The binder covered a helix and an adjacent strand on the surface of a UspA domain-containing protein from Alphaproteobacteria. The helix presented charged side chains at one end of the site, followed by a stretch of hydrophobic and small residues, while the strand offered backbone groups for hydrogen bonding.

Target sequence: MTSTVPGAGSGSDAVRRVYLVIVDETPESARALRFAARRALRTGADVHLLVLVPKGDFVTFGSVQATIEAEARDRAEMLASLAAGSLASESGLVPTISVKSGDGPTVVRHYLRDHPEVSALVIGAAGGPSPGPLASHFAAQAGTLPCVLMIVPGGADDARIDAVS

Starting nanobody (VHH) sequence: QVQLVESGGGLVQPGGSLRLSCAASGFTVSSRIMSWVRQAPGEGFEWVSSIFRSGNTYDGDSAKGRFTTSRDDAKNTLYLQMSNLQPEDTGVYYCATWSLSGGIFRLASWGQGTQVTVSS

This is the structural model for those sequences.
Amino acid sequence: MTSTVPGAGSGSDAVRRVYLVIVDETPESARALRFAARRALRTGADVHLLVLVPKGDFVTFGSVQATIEAEARDRAEMLASLAAGSLASESGLVPTISVKSGDGPTVVRHYLRDHPEVSALVIGAAGGPSPGPLASHFAAQAGTLPCVLMIVPGGADDARIDAVS
Amino acid sequence: QVQLVESGGGLVQPGGSLRLSCAASGFTVSSRIMSWVRQAPGEGFEWVSSIFRSGNTYDGDSAKGRFTTSRDDAKNTLYLQMSNLQPEDTGVYYCATWSLSGGIFRLASWGQGTQVTVSS
Repeated sequence: MTSTVPGAGSGSDAVRRVYLVIVDETPESARALRFAARRALRTGADVHLLVLVPKGDFVTFGSVQATIEAEARDRAEMLASLAAGSLASESGLVPTISVKSGDGPTVVRHYLRDHPEVSALVIGAAGGPSPGPLASHFAAQAGTLPCVLMIVPGGADDARIDAVS
Repeated sequence: QVQLVESGGGLVQPGGSLRLSCAASGFTVSSRIMSWVRQAPGEGFEWVSSIFRSGNTYDGDSAKGRFTTSRDDAKNTLYLQMSNLQPEDTGVYYCATWSLSGGIFRLASWGQGTQVTVSS
């Protein structure tokens, strides 16, 4: 079977899909990223990264307002570029990257409203008694989401992620 | 107003070395995350490395152990030192800035690139 001949393959005619990964400083978000990267590669989908910048946390970084804001921006951009690098290393994919500040659930819902091409929201779950605030929030509201919710265990090692992605 | 000019490419034999330069104007190289990316003929872009505002670097798999990214803040210039070059490293090498605008983070400004050709 020659996959290079027009019309020879019965490959997917489906609308191009997007896996949305929520990126933060938690180790479980790295698990979610690996899972989404591998799924996107296998399905021919794109990856969107949404980096959440907490509002109102500048007081915890020092006394100079301009310096606090610059450091928060720098951390968000570092997270975004590292996540992009990891995605490239794992899949060769180039993501669309958004950096947004605000209430996490609200930011994510606005993103999903604005990006109907997102077929799956991919979130990492912490390994402790609580899966974390974002995973908890969207699990509780999964029935009303405009896309599939995928919750990736933060305790899964690479072999486990690779087996199920 | 942002301008990036790559130079230092050329023809080298396998195993050879090159040092690429990226002269920047319109911004300070230490004020943004900067990356080297490359494109081989008929292929998509491949991320080579990034340098953060701190000066720390992160290398893609193709660059680890062979390429070193650095910058000279006084000259406002980014460098890529390449060693042990192989034919698969052939391509156009670009330096680029990351930019956050309107909530979108992307490699926003690119130079015209410099050709690296590795062949016997």

Residues were numbered sequentially along each chain, without an antibody numbering scheme. The helical part of the site spanned target R73 to E90, and the strand I97 to K100. All structures and binding changes described here were computational predictions, not experimental observations. Each step mutated the current lead, initially the starting nanobody, and was compared with it.

## Step 1: F105L

Predicted affinity following F105L in CDR3 turned out far lower. The phenylalanine had lain between helix and strand, against target E77, A80, S81, I97 and V99, with a backbone hydrogen bond to I97. The leucine variant could not be placed reliably, suggesting that a smaller aliphatic side chain was a poor substitute for the broad, flat ring. F105 was retained.

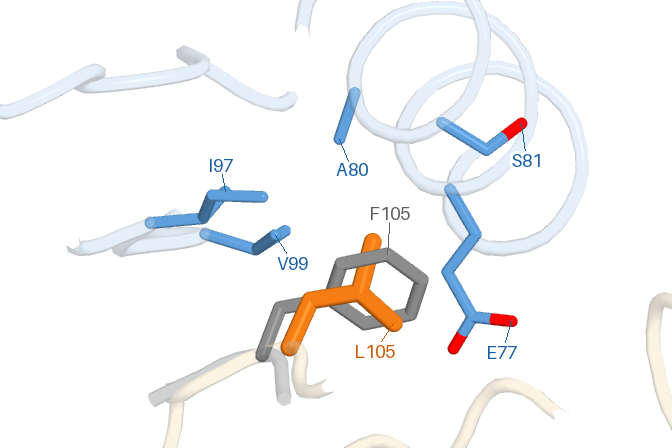
Binder F105L beside target E77, A80, S81, I97 and V99, with the old side chain gray, the new one orange and target residues blue. Throughout, dashed lines are the polar contacts of just the one model drawn; the description keeps to bonds found in a majority of the models.

## Step 2: G103T

With G103T in CDR3, the binder outperformed the current lead in predicted binding. Threonine preserved the glycine's backbone hydrogen bond to target V99 and added packing against K100, plausibly extending the loop's hold on the strand. An unfavorable proximity between binder R53 and target R73, both positively charged, also disappeared and may have contributed. G103T was carried forward.

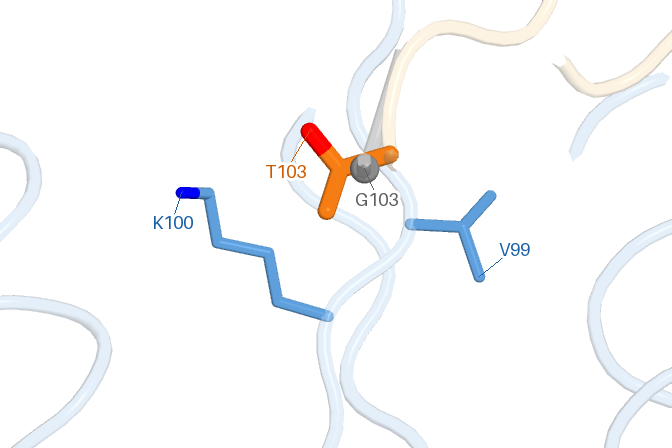
Binder G103T with target V99 and K100.

## Step 3: Y58A

Y58A in CDR2 made the nanobody a tighter binder than the current lead, according to the model. Tyrosine had rested against target L82, whereas alanine only grazed it. Reduced contact did not itself explain the gain, although removing the ring may have let the surrounding binder surface settle more comfortably against the helix. Y58A joined G103T in the current lead.

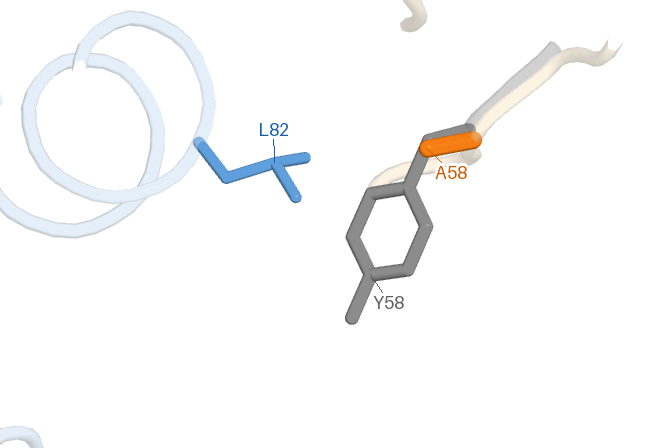
Binder Y58A next to target L82.

## Step 4: L100I

L100I in CDR3 was predicted to impair binding severely. Leucine had bridged target R73 and E77 on the helix and V99 on the strand; with isoleucine, no dependable binding mode emerged. Because the two residues are alike in size and hydrophobicity, the loss pointed to shape, as isoleucine branches closer to the backbone. The mutation was discarded.

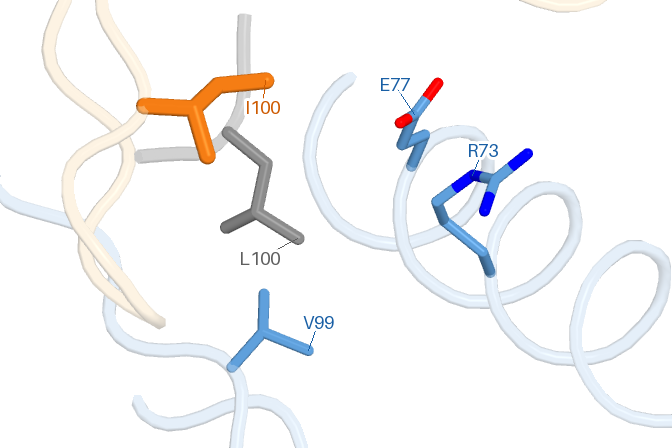
Binder L100I with target R73, E77 and V99.

## Step 5: L107K

Computed affinity following L107K in CDR3 was much lower. The leucine had made no persistent target contact, yet the lysine variant's position on the target was uncertain, so direct contacts offered no explanation. One possibility was that leucine supported the loop through hydrophobic packing within the nanobody, which a charge would disturb. L107 was kept.

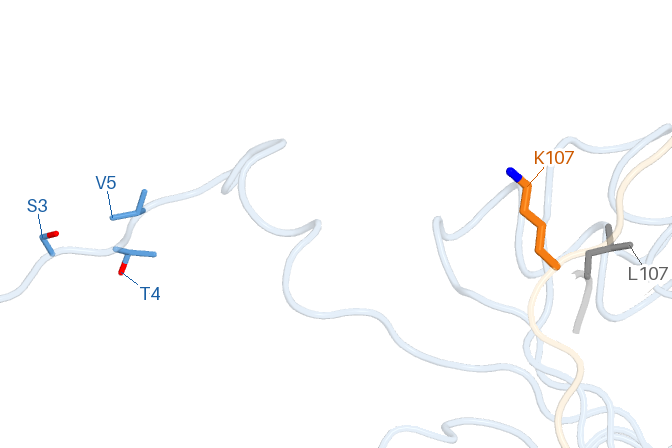
Binder L107K with target S3, T4 and V5.

## Step 6: R53K

With R53K in CDR2, the modelled binder performed much like the current lead. Lysine reproduced the arginine's salt bridges to target D74 and E77, suggesting that either long, positively charged side chain suited this acidic pair. Binder I33 lost its contact with target M78 at no evident net cost. The current lead retained R53.

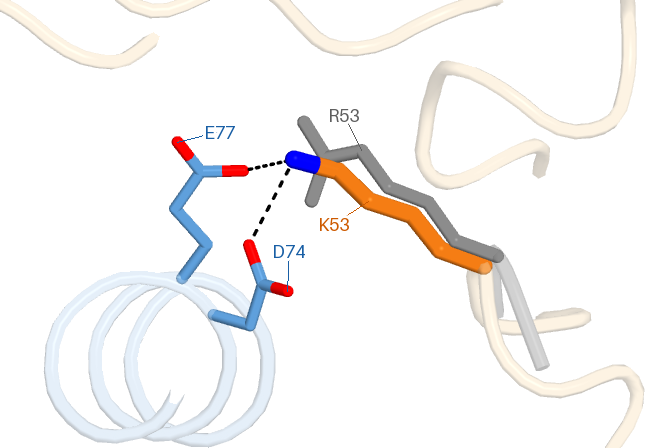
Binder R53K beside target D74 and E77.

## Step 7: A58W

A58W in CDR2 was predicted to make the nanobody a far looser binder. Where alanine had only brushed target L82, tryptophan packed against both L82 and G85. Binder framework residue W47 gained contact with target A88 but lost a backbone hydrogen bond to S89, and binder I33 lost contact with target M78. The bulky indole may therefore have gained its contacts by disturbing the wider interface. A58 stayed.

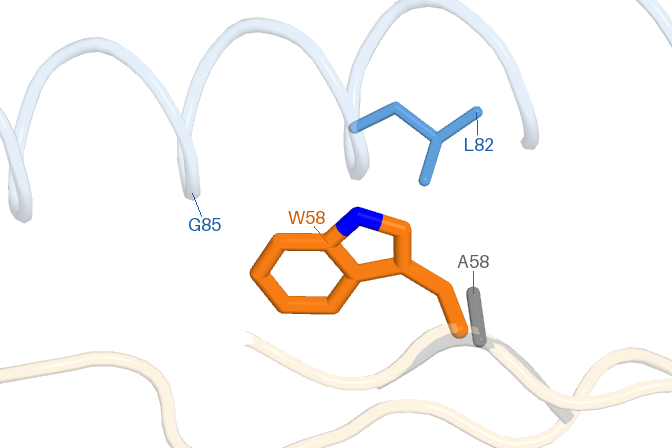
Binder A58W with target L82 and G85.

## Step 8: S101T

S101T in CDR3 made no appreciable difference to computed binding. Neither serine nor threonine engaged the target consistently, so the added methyl group apparently had little to gain or disrupt. The mutation was not adopted.

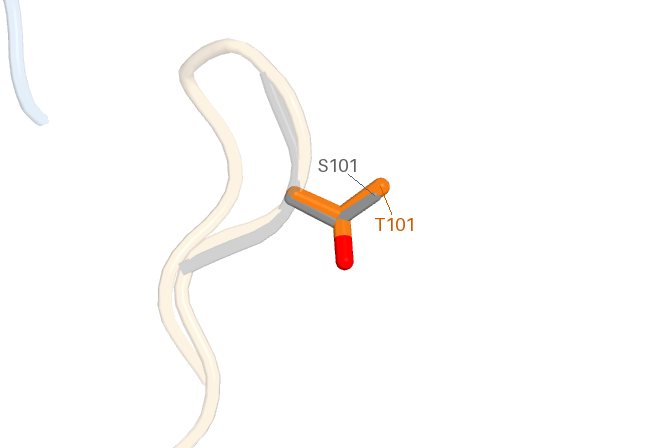
Binder S101T, with no target residue near enough to be shown.

## Step 9: T103H

Predicted affinity following T103H in CDR3 was essentially unchanged. Histidine, like threonine, formed the backbone hydrogen bond to target V99 and lay against K100. The position seemed to accept quite different side chains, provided that the backbone pairing held and some surface met the lysine. T103 remained in the current lead.

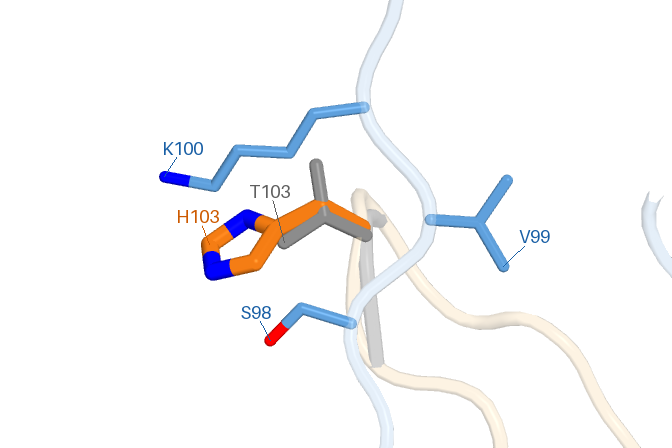
Binder T103H alongside target S98, V99 and K100.

## Step 10: L100G

With L100G in CDR3, the binder fell far short of the current lead in predicted binding. Glycine removed the side chain that had touched target R73, E77 and V99, and the complex could no longer be modelled with confidence. Lost packing and a more flexible loop were both plausible causes. L100 was retained.

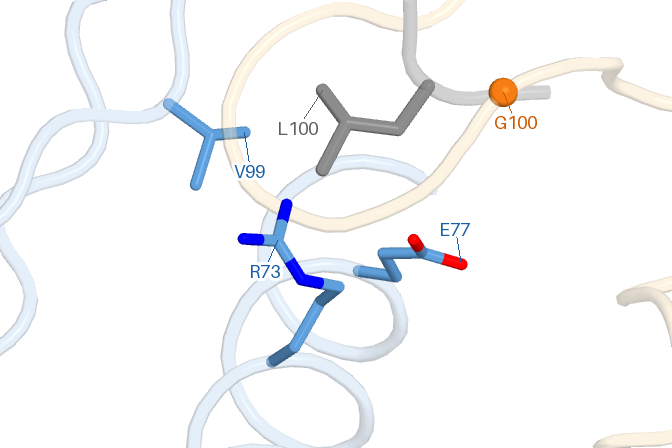
The binder's L100G variant overlaid on the earlier design's pose, with target R73, E77 and V99.

## Step 11: F52S and S101I

Together, F52S in CDR2 and S101I in CDR3 made the nanobody a tighter binder in the model. F52 had packed against target M78 and L82; serine kept the M78 contact, gave up L82 and formed a hydrogen bond to D74. Nearby, binder S50 gained packing against target M78 and a hydrogen bond to S81, and binder R53 added a backbone hydrogen bond to target D74. Binder W98 lost its contact with target I97.

The small serine may have allowed CDR2 to approach the helix and pair with its polar groups. Binder position 101 had no lasting target contact before or after, but neither mutation was tested alone, so the gain could not be assigned to either. Both were carried forward.

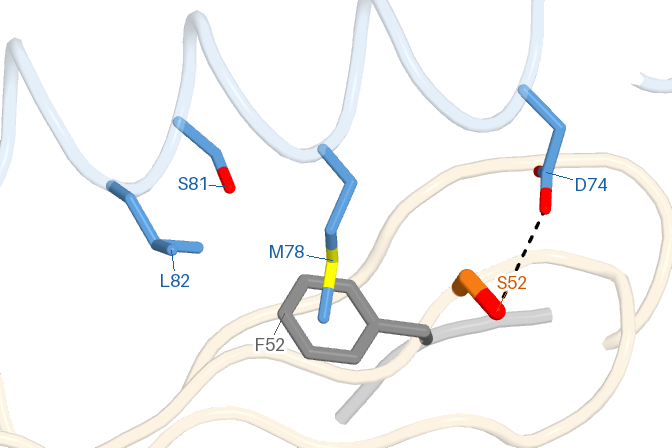
Binder F52S with target D74, M78, S81 and L82.

## Step 12: A58F

A58F in CDR2 greatly impaired predicted binding. In the current lead, alanine now sat against target L82, whereas the phenylalanine variant found no well-defined placement. Tyrosine, tryptophan and phenylalanine had each fared worse than alanine here, consistent with limited room for an aromatic ring against this part of the helix. A58 was kept.

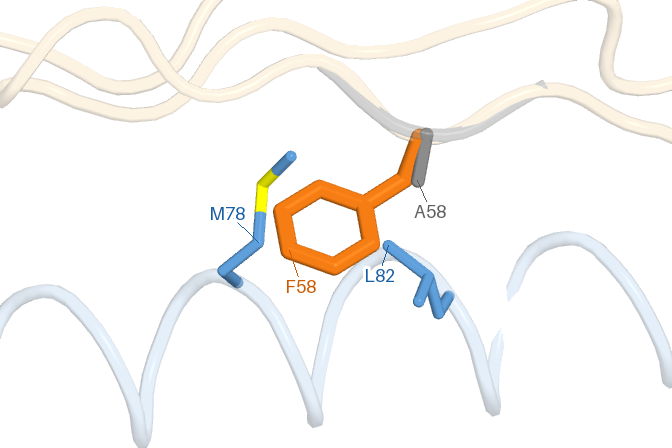
The binder's A58F variant overlaid on the earlier design's pose, with target M78 and L82.

## Step 13: L100I

Computed affinity following L100I, this time in a lead carrying F52S and S101I, turned out far lower. Of the leucine's three target partners, R73, E77 and V99, isoleucine retained only E77. This supported the inference from step 4 that its branching was poorly suited to spanning helix and strand. The mutation was again discarded.

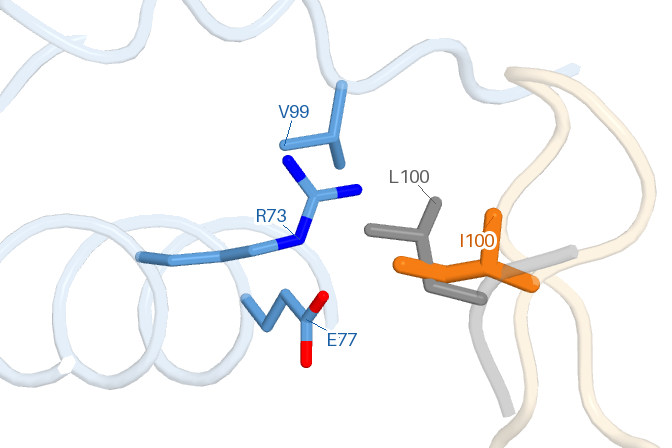
Binder L100I near target R73, E77 and V99.

## Step 14: S52N

With S52N in CDR2, the binder was predicted to underperform the current lead by a wide margin. Serine had hydrogen-bonded to target D74 and touched M78, but the asparagine variant gave no reliable arrangement on the target. The longer amide may have missed serine's close hydrogen-bonding geometry while also lacking the hydrophobic packing that phenylalanine once supplied. S52 was retained.

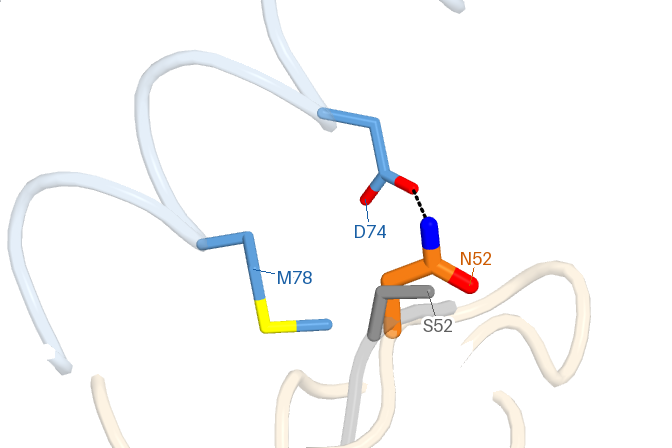
Binder S52N beside target D74 and M78.

## Step 15: F105N

F105N in CDR3 made the modelled nanobody a much looser binder. The ring had contacted target E77, A80, S81, I97 and V99, with the backbone paired to I97; with asparagine, the binding mode was unresolved. Since both a smaller hydrophobic residue and a polar one had fared badly, the site appeared to favor a large aromatic surface. The mutation was rejected.

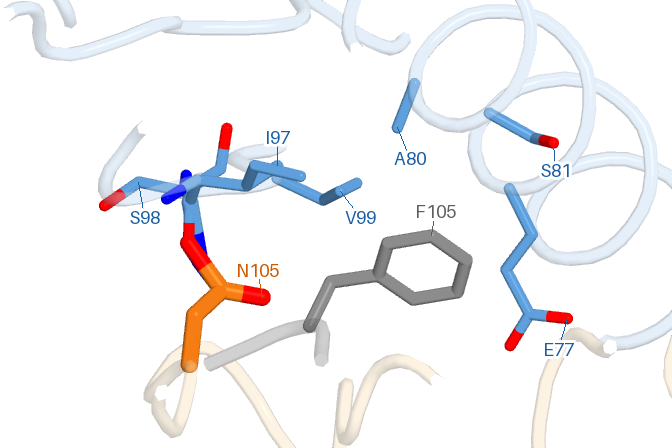
Binder F105N with target E77, A80, S81, I97, S98 and V99.

## Final design and target preferences

The best design was that of step 11, carrying F52S, Y58A, S101I and G103T. Its predicted binding was far better than that of the starting nanobody, and its interface was modelled with confidence.

Final sequence: QVQLVESGGGLVQPGGSLRLSCAASGFTVSSRIMSWVRQAPGEGFEWVSSISRSGNTADGDSAKGRFTTSRDDAKNTLYLQMSNLQPEDTGVYYCATWSLIGTIFRLASWGQGTQVTVSS

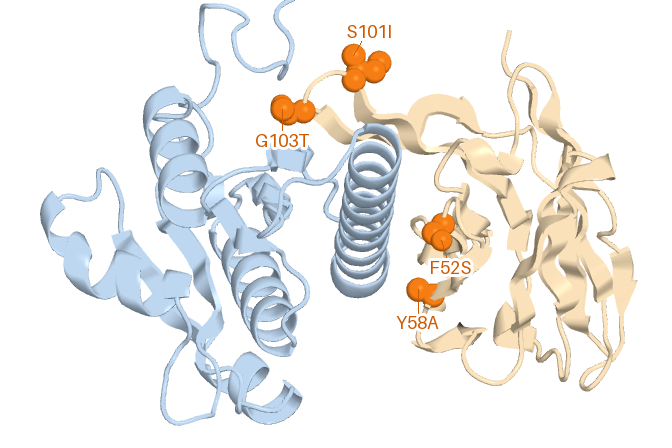
The whole final complex, with the target pale blue, the binder pale orange and side chains that differ from the start as orange spheres.

The predictions favored a CDR3 that spanned the target's helix and strand, with an aromatic F105 and the particular shape of L100, and with backbone hydrogen bonds from binder positions 103 and 105 to target V99 and I97. Threonine or histidine at binder position 103 supplied packing against target K100. In CDR2, they favored a positive charge at 53 facing target D74 and E77, a small alanine at 58 against target L82, and serine at 52, the last introduced only together with I101. Binder I33, W47, S50, S54 and W98 also contacted the helix but were never varied.

The changes to avoid, by these predictions, were aromatic bulk at binder position 58, asparagine at 52, isoleucine or glycine at 100, loss of the ring at 105, and lysine at 107, even though the leucine there made no persistent contact with the target.